Target, a ketosteroid isomerase-like protein from Dyadobacter: MSAANSILSIQSDPAAYIGIHQLILRYTDVINLRDWEALPEIFANGAVWRALSPVNLQFTGLEVIRKSIPESVAKTEYLIQFATGTIIELESDSRAMVRSHLAEFGRFKETGQALQAIGIFRDIVVKQNDLWKFQERIFELRFPTSLSE

Starting binder, a minibinder of 65 residues: MEKLPVLIVDEDKSREENLKSLRKYADAAEELLAKNSGNASAFSLLIWIRLIVDALYDYLEEEEQ

The predicted pose of the binder on its target:
Amino acid sequence: MSAANSILSIQSDPAAYIGIHQLILRYTDVINLRDWEALPEIFANGAVWRALSPVNLQFTGLEVIRKSIPESVAKTEYLIQFATGTIIELESDSRAMVRSHLAEFGRFKETGQALQAIGIFRDIVVKQNDLWKFQERIFELRFPTSLSE
Amino acid sequence: MEKLPVLIVDEDKSREENLKSLRKYADAAEELLAKNSGNASAFSLLIWIRLIVDALYDYLEEEEQ
Repeated sequence: MSAANSILSIQSDPAAYIGIHQLILRYTDVINLRDWEALPEIFANGAVWRALSPVNLQFTGLEVIRKSIPESVAKTEYLIQFATGTIIELESDSRAMVRSHLAEFGRFKETGQALQAIGIFRDIVVKQNDLWKFQERIFELRFPTSLSE
Repeated sequence: MEKLPVLIVDEDKSREENLKSLRKYADAAEELLAKNSGNASAFSLLIWIRLIVDALYDYLEEEEQ
């Protein structure tokens, strides 16, 4: 028997479901359109963006996030991200854990090399002034696989 | 034991502290890239990491001006 699952359904809390799902999609929309002025709308102050091993990288704070992400994307000729598979587990009316799947494809400007990443985001999202925002966004890379054995 | 050190770029640290951490991470990444240039999976990931390192240098060094 599998453990009981407290996954949020749209029927049980449609406002939270829609709001959190929209935040997940809005992240990719911001990146895809390079809509950098929206970053403070989707990340909380003091937020953390992190990629786990093997990347082992963390941006701590909204000011680091709102500078680092645009500079990174600016190195690409094009970059497009797709999000799917959003699973939400409410902890309270203002806090949730979220899991979603991301694929991205692009091209490095300097060398013309293809950029690809596929992985899982595990997030903590908080509701502030009726807006859901990332408090923590953690990327688990699934492709490419590793730096070395 | 070929792993990248942990890099934390933190808004509450000085630009110099963040740059020191970035240099250590960047040096490790370039060393791994040189050692793994024949491994397509490792190479692809390390190029992605180089993109991020380049962006972080642009960000952190731009604030000096």

The site lay along a strand edge of the target and the surface beside it. In the starting model, the binder's strand, Leu7 to Asp10, and its flanking loop residues formed backbone hydrogen bonds with target Asn56, Gln58 and Thr60. The binder's second helix lay across hydrophobic target residues, including Val55, Leu57, Phe59, Phe108 and Leu115, and ran beside a target helix bearing Glu71, Ser72 and Lys75. All structures and binding outcomes here were computed, and none was measured. Each step edited the best binder so far, called the parent sequence, and was judged against it.

In step 1, leucine in place of Ile52 rendered the binder far less potent in the prediction. Ile52, on the second helix, had rested against target Leu57. Leucine kept that contact and also reached target Ser72, but binder Ala55 lost touch with target Lys75, as did Asp58, its salt-bridge partner. The two isomers differ in where they branch, so the new shape may have shifted how the helix sat. The edit was discarded.

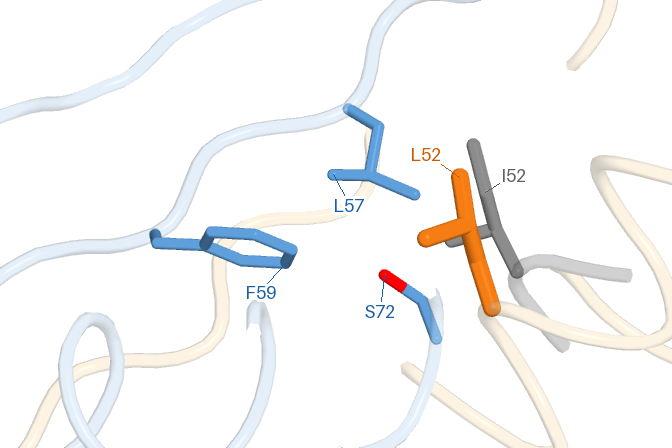
Leucine in place of Ile52 near target Leu57, Phe59 and Ser72, with the old side chain gray, the new one orange and target residues blue. These views use one predicted model apiece and draw its polar contacts as dashes; only those that persist from model to model count as bonds in the text.

Step 2 put leucine in place of Ile49 and methionine in place of Leu51, which in silico should lower affinity sharply. Both positions were on the second helix. Ile49 had only grazed target Val55, whereas leucine leaned on it. Leu51 had met target Ser72, Lys75 and Phe108, and methionine kept the lysine and phenylalanine but gave up the serine. Binder Ala55 again parted from target Lys75. This step alone could not divide the blame, and the pair was set aside.

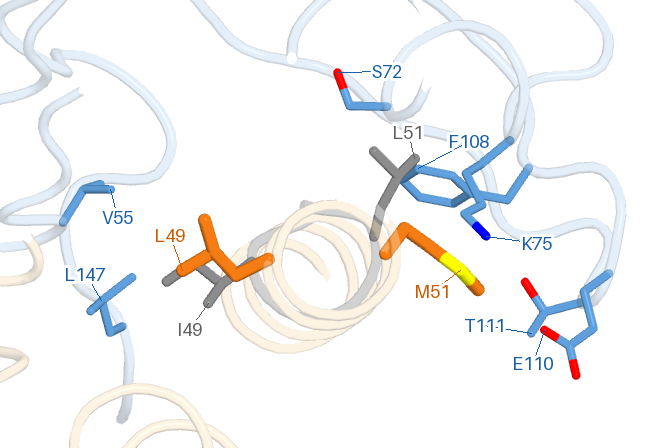
Leucine in place of Ile49 and methionine in place of Leu51, with target residues including Val55, Ser72, Lys75 and Phe108.

In step 3, the binder was altered by isoleucine in place of Val6 and alanine in place of Leu56, and its modelled grip loosened greatly. In the loop before the strand, isoleucine touched target Asn56 just as valine had. On the second helix, Leu56 had covered target Phe59, while alanine made no lasting contact. Lost hydrophobic packing was the likelier cause, though neither edit was tested alone. The parent sequence stood.

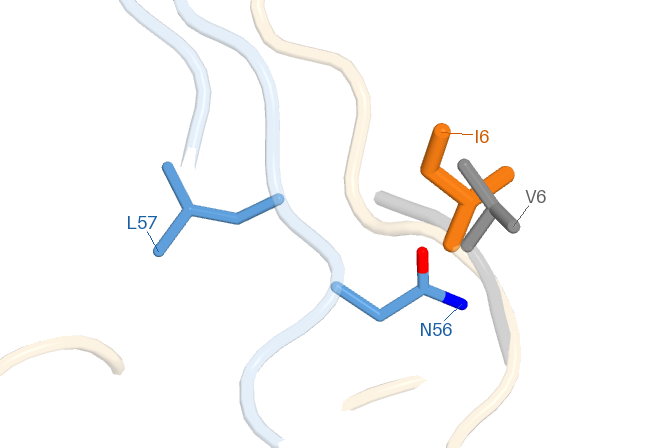
Isoleucine in place of Val6, beside target Asn56 and Leu57.

The step 4 variant, with glutamate in place of Lys3 and glycine in place of Ala55, was a keeper, predicted to bind better. Lys3, in the N-terminal loop, had held no stable contact. Glutamate hydrogen-bonded to target Ser53 and Asn56, both able to donate to a carboxylate, and lay against Pro54. Next door, binder Leu4 gained a backbone hydrogen bond with that proline. Ala55 had pressed on target Glu71, Ser72 and Lys75, which glycine only brushed. A better-anchored loop or more room between the helices might have explained the gain, and both edits entered the parent sequence.

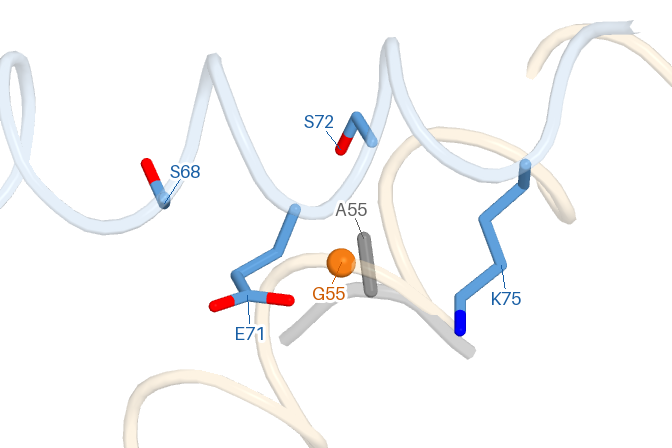
Glycine in place of Ala55, facing target Ser68, Glu71, Ser72 and Lys75.

In step 5, the computed effect of alanine in place of Asp10 was detrimental. Both side chains sat against target Thr60 from the end of the binder's strand. However, neighboring Glu11 lost its hydrogen bond to the backbone of target Leu62, and binder Tyr25 and Leu51 also shed contacts. Aspartate often helps organize turns, so it may have been positioning the following loop. Asp10 was retained.

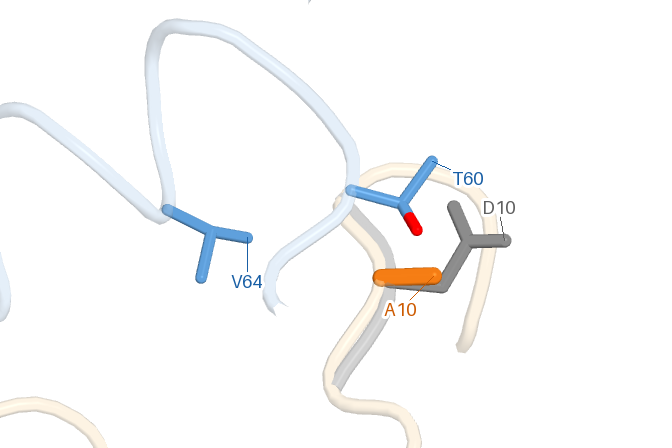
Alanine in place of Asp10, near target Thr60 and Val64.

In step 6, glutamine in place of Glu3 and tryptophan in place of Leu45 rendered the binder less potent, as modelled. Glutamine reproduced the glutamate's contacts with target Ser53, Pro54 and Asn56, though without the charge. Leu45, on the second helix, had nestled against target Leu141, Pro144 and Leu147. Tryptophan exchanged Leu147 for Pro54 and Val55, and binder Glu2 and Leu4 came away from the target's C-terminal tail. The large ring may have displaced that tail, but the lost charge could also have mattered. Neither edit was kept.

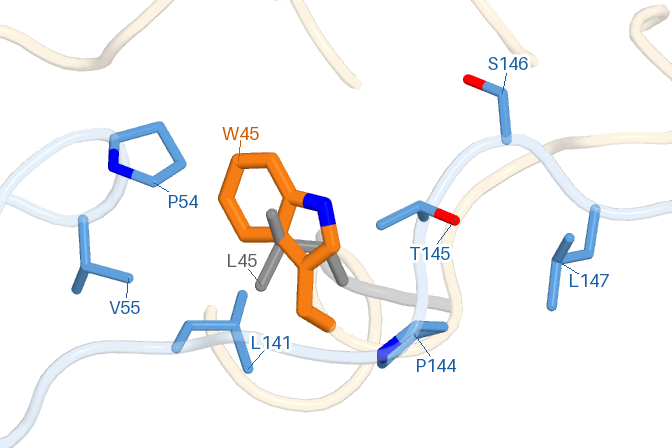
Tryptophan in place of Leu45, among target residues including Pro54, Val55, Leu141, Pro144 and Leu147.

Step 7 placed alanine at Ser41, an edit that in silico should leave affinity about the same. In the parent sequence, this serine of the second helix only skimmed target Pro144, Thr145 and Ser146, and alanine skimmed just the proline. The hydroxyl apparently contributed little, and the parent sequence was unchanged.

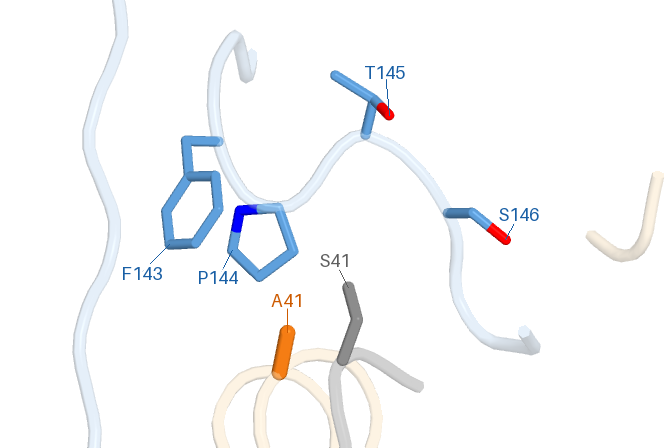
Alanine in place of Ser41, near target Phe143, Pro144, Thr145 and Ser146.

In step 8, the binder received glutamate in place of Tyr25. Its predicted grip was drastically loosened, and no reliable bound arrangement emerged. From the first helix, Tyr25 had hydrogen-bonded to the backbone of target Val55 and rested on Leu57. Glutamate is shorter, normally cannot donate a hydrogen bond and would bring charge to a greasy spot, any of which might have hurt. The tyrosine stayed.

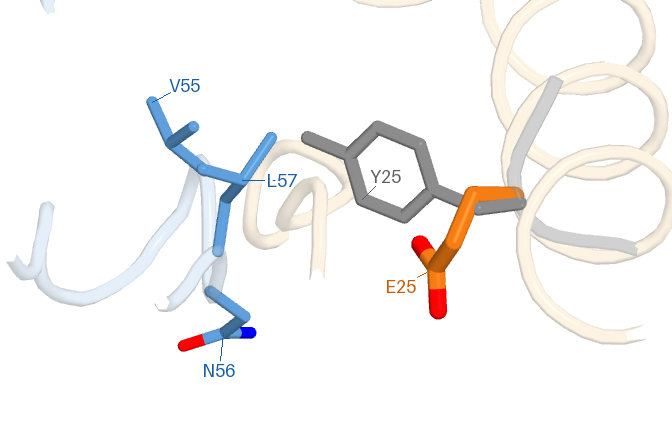
Glutamate in place of Tyr25, laid onto the parent's pose beside target Val55, Asn56 and Leu57.

The step 9 variant, with lysine in place of Leu7 and isoleucine in place of Glu11, was dropped: it was predicted to bind far worse and could not be placed with confidence. Leu7 had paired its backbone with target Asn56 and Gln58 while its side chain met Leu57. Glu11 had paired with target Thr60 and hydrogen-bonded to the backbone of Leu62 and Glu63. The edits thus put charge at the hydrophobic end of the strand and removed it from the polar end. Either could have upset the pairing.

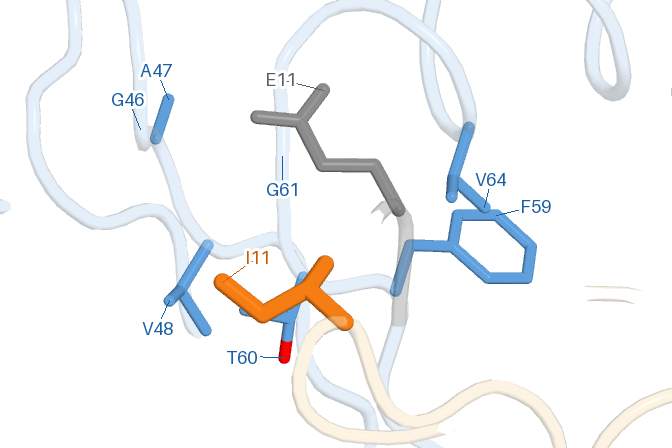
Isoleucine in place of Glu11, laid onto the parent's pose near target residues including Phe59, Thr60, Gly61 and Val64.

In step 10, the expected effect of threonine in place of Ser14 was neutral. Neither residue engaged the target from this binder loop, so an added methyl group had little to act on. Small contact shifts elsewhere brought no net benefit, and the edit was not carried forward.

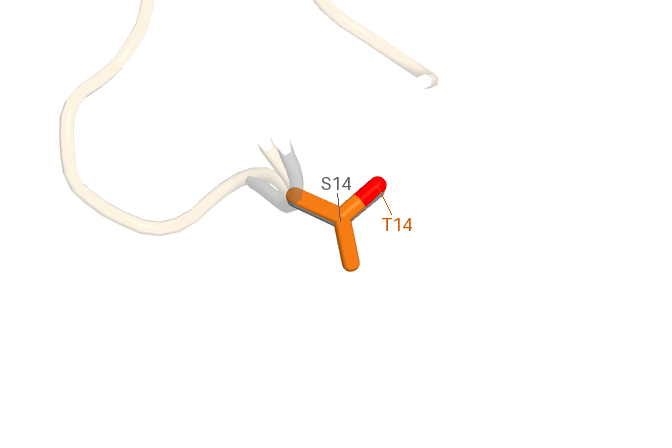
Threonine in place of Ser14, with no target residue close enough to be drawn.

In step 11, methionine in place of Glu2 and alanine in place of Val9 rendered the binder much less potent by prediction. At the N-terminus, the contact moved from target Ser148 to Leu147. In the strand, alanine preserved the backbone bonds to target Gln58 and Thr60, but touched Phe59 where valine had reached Val64. Binder Ile8 also lost target Gln58. A smaller side chain may have left the strand poorly supported, although the methionine could not be excluded as a cause. Both edits were discarded.

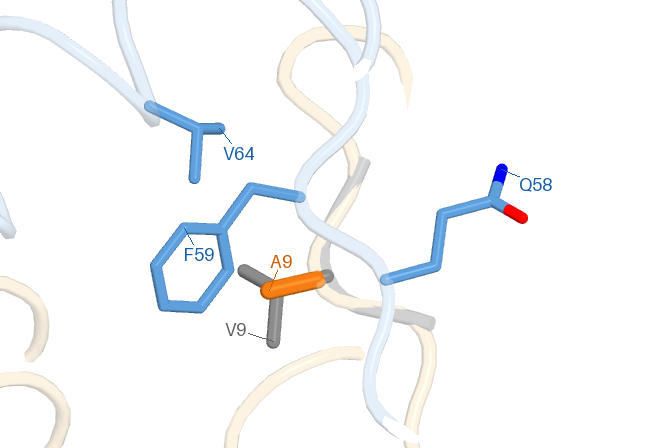
Alanine in place of Val9, near target Gln58, Phe59 and Val64.

Step 12 tried methionine in place of Leu51 on its own, which in silico should raise affinity. In this parent sequence, leucine touched target Ser72, Lys75, Thr76, Phe108 and Leu115. Methionine gave up Lys75, Phe108 and a backbone hydrogen bond to Ser72, but reached Leu79. Binder Ser44 also gained a backbone pairing with target Gln116 and a contact with Leu115. The longer, flexible chain plausibly fitted this hydrophobic recess better. Its poor showing in step 2 may have reflected the accompanying edit or the earlier parent. Met51 joined the parent sequence.

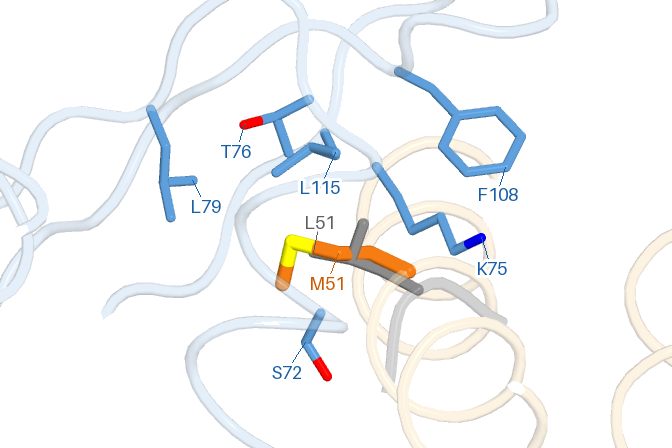
Methionine in place of Leu51, among target Ser72, Lys75, Thr76, Leu79, Phe108 and Leu115.

In step 13, the binder was altered by leucine in place of Ile49 alone, and its computed grip loosened. Both residues lay against target Val55, so the local contact did not explain the result. Farther off, binder Ser41 gained hydrogen bonds to the target's tail, while Asn36 lost its hold there and Glu3 lost its bond to target Asn56. The outcome suggested that Leu49 had contributed to the decline in step 2. Ile49 remained.

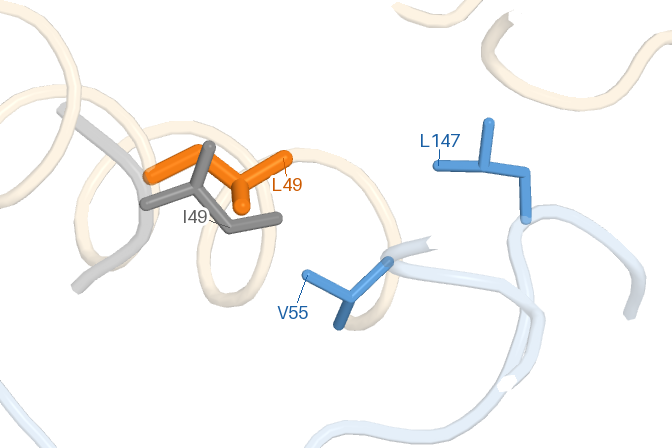
Leucine in place of Ile49, near target Val55 and Leu147.

The step 14 variant, with tyrosine in place of Leu45 and alanine in place of Ile47, was dropped, with far weaker predicted binding and no trustworthy pose. Leu45 had fitted against target Leu141, Pro144 and Leu147, and Ile47 against target Phe108, Gln113 and Leu115. One edit may have crowded its patch while the other left a gap. Both aromatic residues tried at position 45 had now appeared in poorer variants, though each came with a second edit.

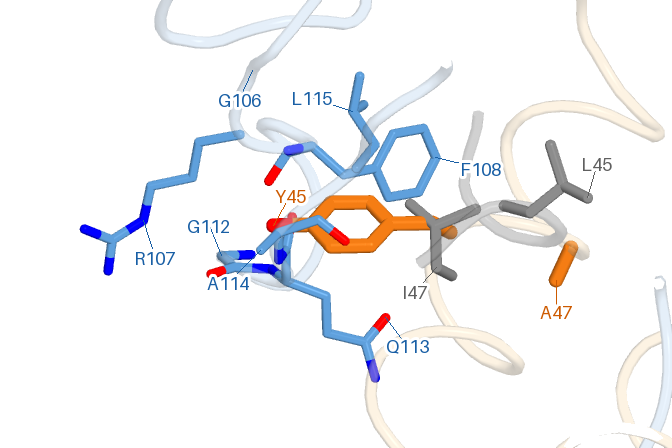
Tyrosine in place of Leu45 and alanine in place of Ile47, laid onto the parent's pose near target residues including Phe108, Gln113 and Leu115.

In step 15, the modelled effect of valine in place of Ile52 was neutral. Isoleucine had touched target Leu57 and Phe59 and made a backbone hydrogen bond to Ser72, while valine kept only Phe59. Binder Trp48 traded target Val55 and Phe139 for Trp49. Since leucine had fared so badly in an earlier parent, branching at the beta carbon, which valine and isoleucine share, seemed to matter more than size. The parent sequence kept isoleucine.

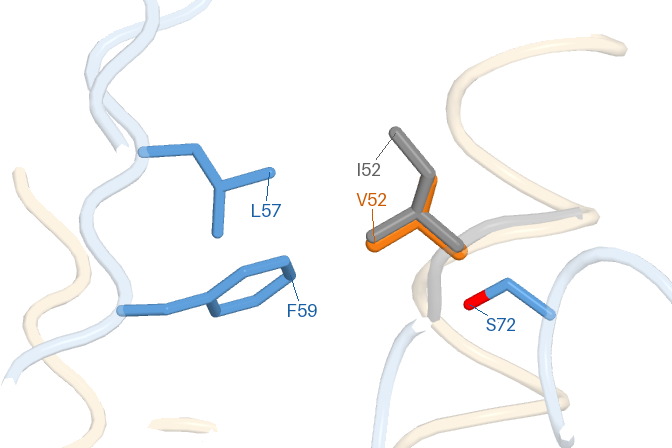
Valine in place of Ile52, near target Leu57, Phe59 and Ser72.

In step 16, leucine in place of Val9 left the binder neither more nor less potent in the model. The backbone pairing with target Gln58 and Thr60 survived, and the side chain moved from target Val64 to Phe59. Binder Met51 gained target Phe108, while Ser44 lost target Leu115 and Gln116. Alanine had made the same switch to Phe59 in step 11, so losing Val64 was unlikely to explain that earlier decline by itself. The leucine was not adopted.

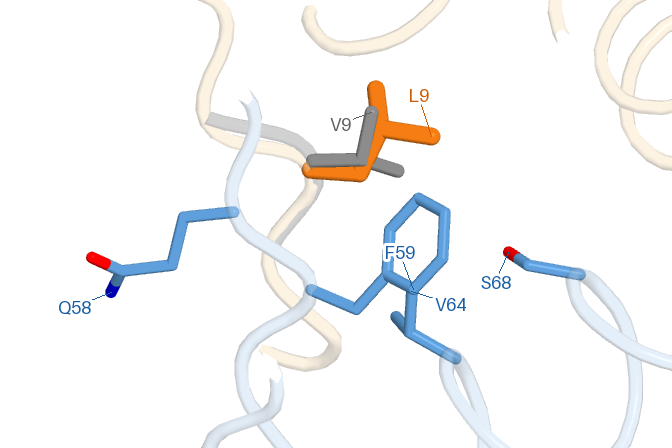
Leucine in place of Val9, near target Gln58, Phe59, Val64 and Ser68.

Step 17 put serine in place of Leu4, which in silico should lower affinity severely, and no dependable complex was obtained. In the N-terminal loop, Leu4 had hydrogen-bonded through its backbone to target Pro54 and Asn56, with its side chain on Leu147. Serine could in principle make the same backbone bonds, so the hydrophobic side chain was probably what held the loop in position. The edit was rejected.

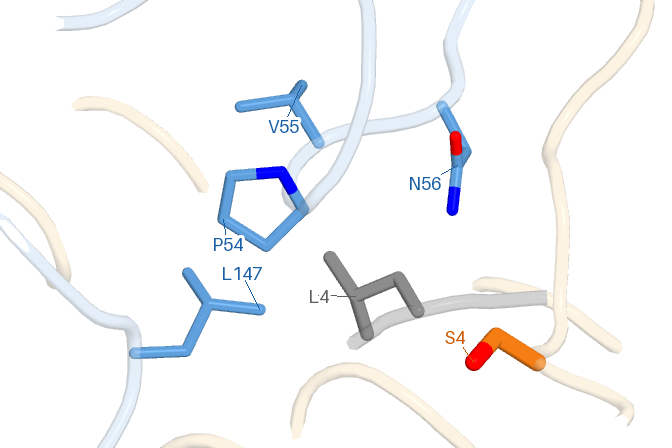
Serine in place of Leu4, laid onto the parent's pose near target Pro54, Val55, Asn56 and Leu147.

In step 18, the binder received lysine in place of Phe43 and serine in place of Asp58, and its expected grip stayed about as it was. Both sat on the second helix. Phenylalanine had leaned on target Gln113, which lysine scarcely reached. Aspartate had formed a salt bridge with target Lys75 but lay near the like-charged Glu71. Serine removed that repulsion and hydrogen-bonded to the lysine, so gains and losses may have canceled. The parent sequence stood.

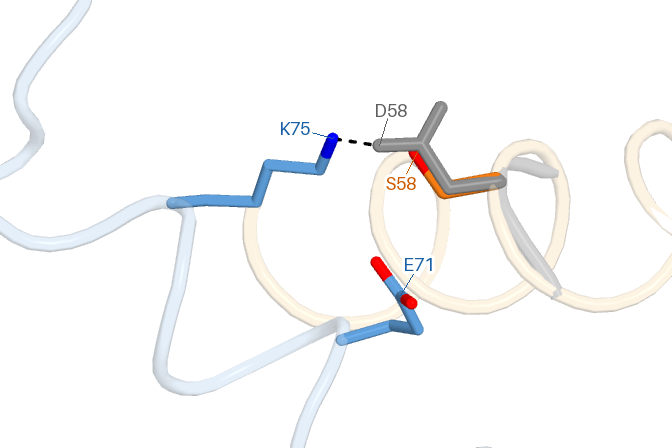
Serine in place of Asp58, facing target Glu71 and Lys75.

The step 19 variant, with lysine in place of Glu62, brought no predicted gain or loss. Near the end of the second helix, glutamate had sat close to target Glu71, and lysine turned that repulsion into a salt bridge. Meanwhile, binder Ser44 lost its contacts with target Leu115 and Gln116. That loss may have offset the new bridge, or a charge pair at the rim may simply have been worth little in water. The edit was not kept.

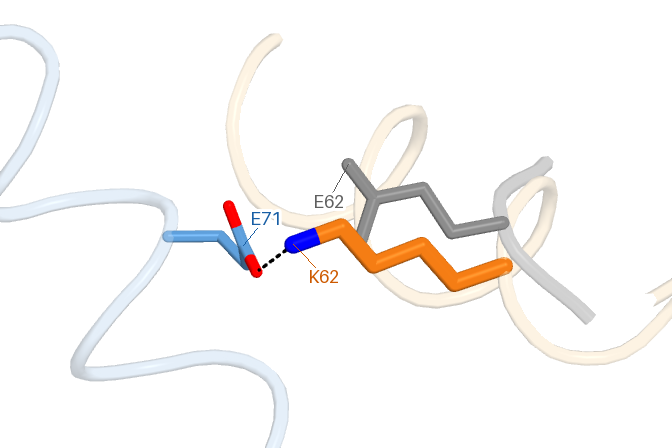
Lysine in place of Glu62, beside target Glu71.

The best design overall came from step 12 and carried glutamate in place of Lys3, methionine in place of Leu51 and glycine in place of Ala55. It was predicted to bind better than the starting binder, with a confidently modelled interface.

Its sequence: MEELPVLIVDEDKSREENLKSLRKYADAAEELLAKNSGNASAFSLLIWIRMIVDGLYDYLEEEEQ

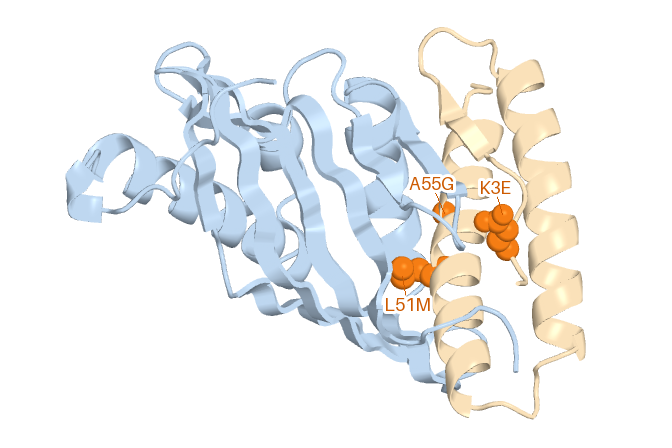
The whole final complex, with the target pale blue, the binder pale orange and the side chains that differ from the start as orange spheres.

For this target, the predictions favored a binder strand paired with target Asn56, Gln58 and Thr60 and supported by hydrophobic side chains: leucine at binder positions 4 and 7, and valine or leucine at 9. They also favored keeping Tyr25 against the backbone of target Val55, and Asp10 and Glu11 at the strand's polar end. Glu3 and Gly55 were favored as a pair.

On the second helix, the predictions favored closely fitted hydrophobic residues: methionine at 51 reaching target Leu79, isoleucine at 49, and isoleucine or valine at 52. Binder Trp48 made broad contact but was never varied. Leu45, Ile47 and Leu56 looked worth keeping, though, like Leu7 and Glu11, they were changed only in paired edits. The changes to avoid were leucine at 49 or 52, serine at 4, glutamate at 25 and alanine at 10, and probably aromatic rings at 45 or alanine at 9, 47 and 56. Edits at binder positions 14, 41, 43, 58 and 62, even one that added a salt bridge, made little predicted difference.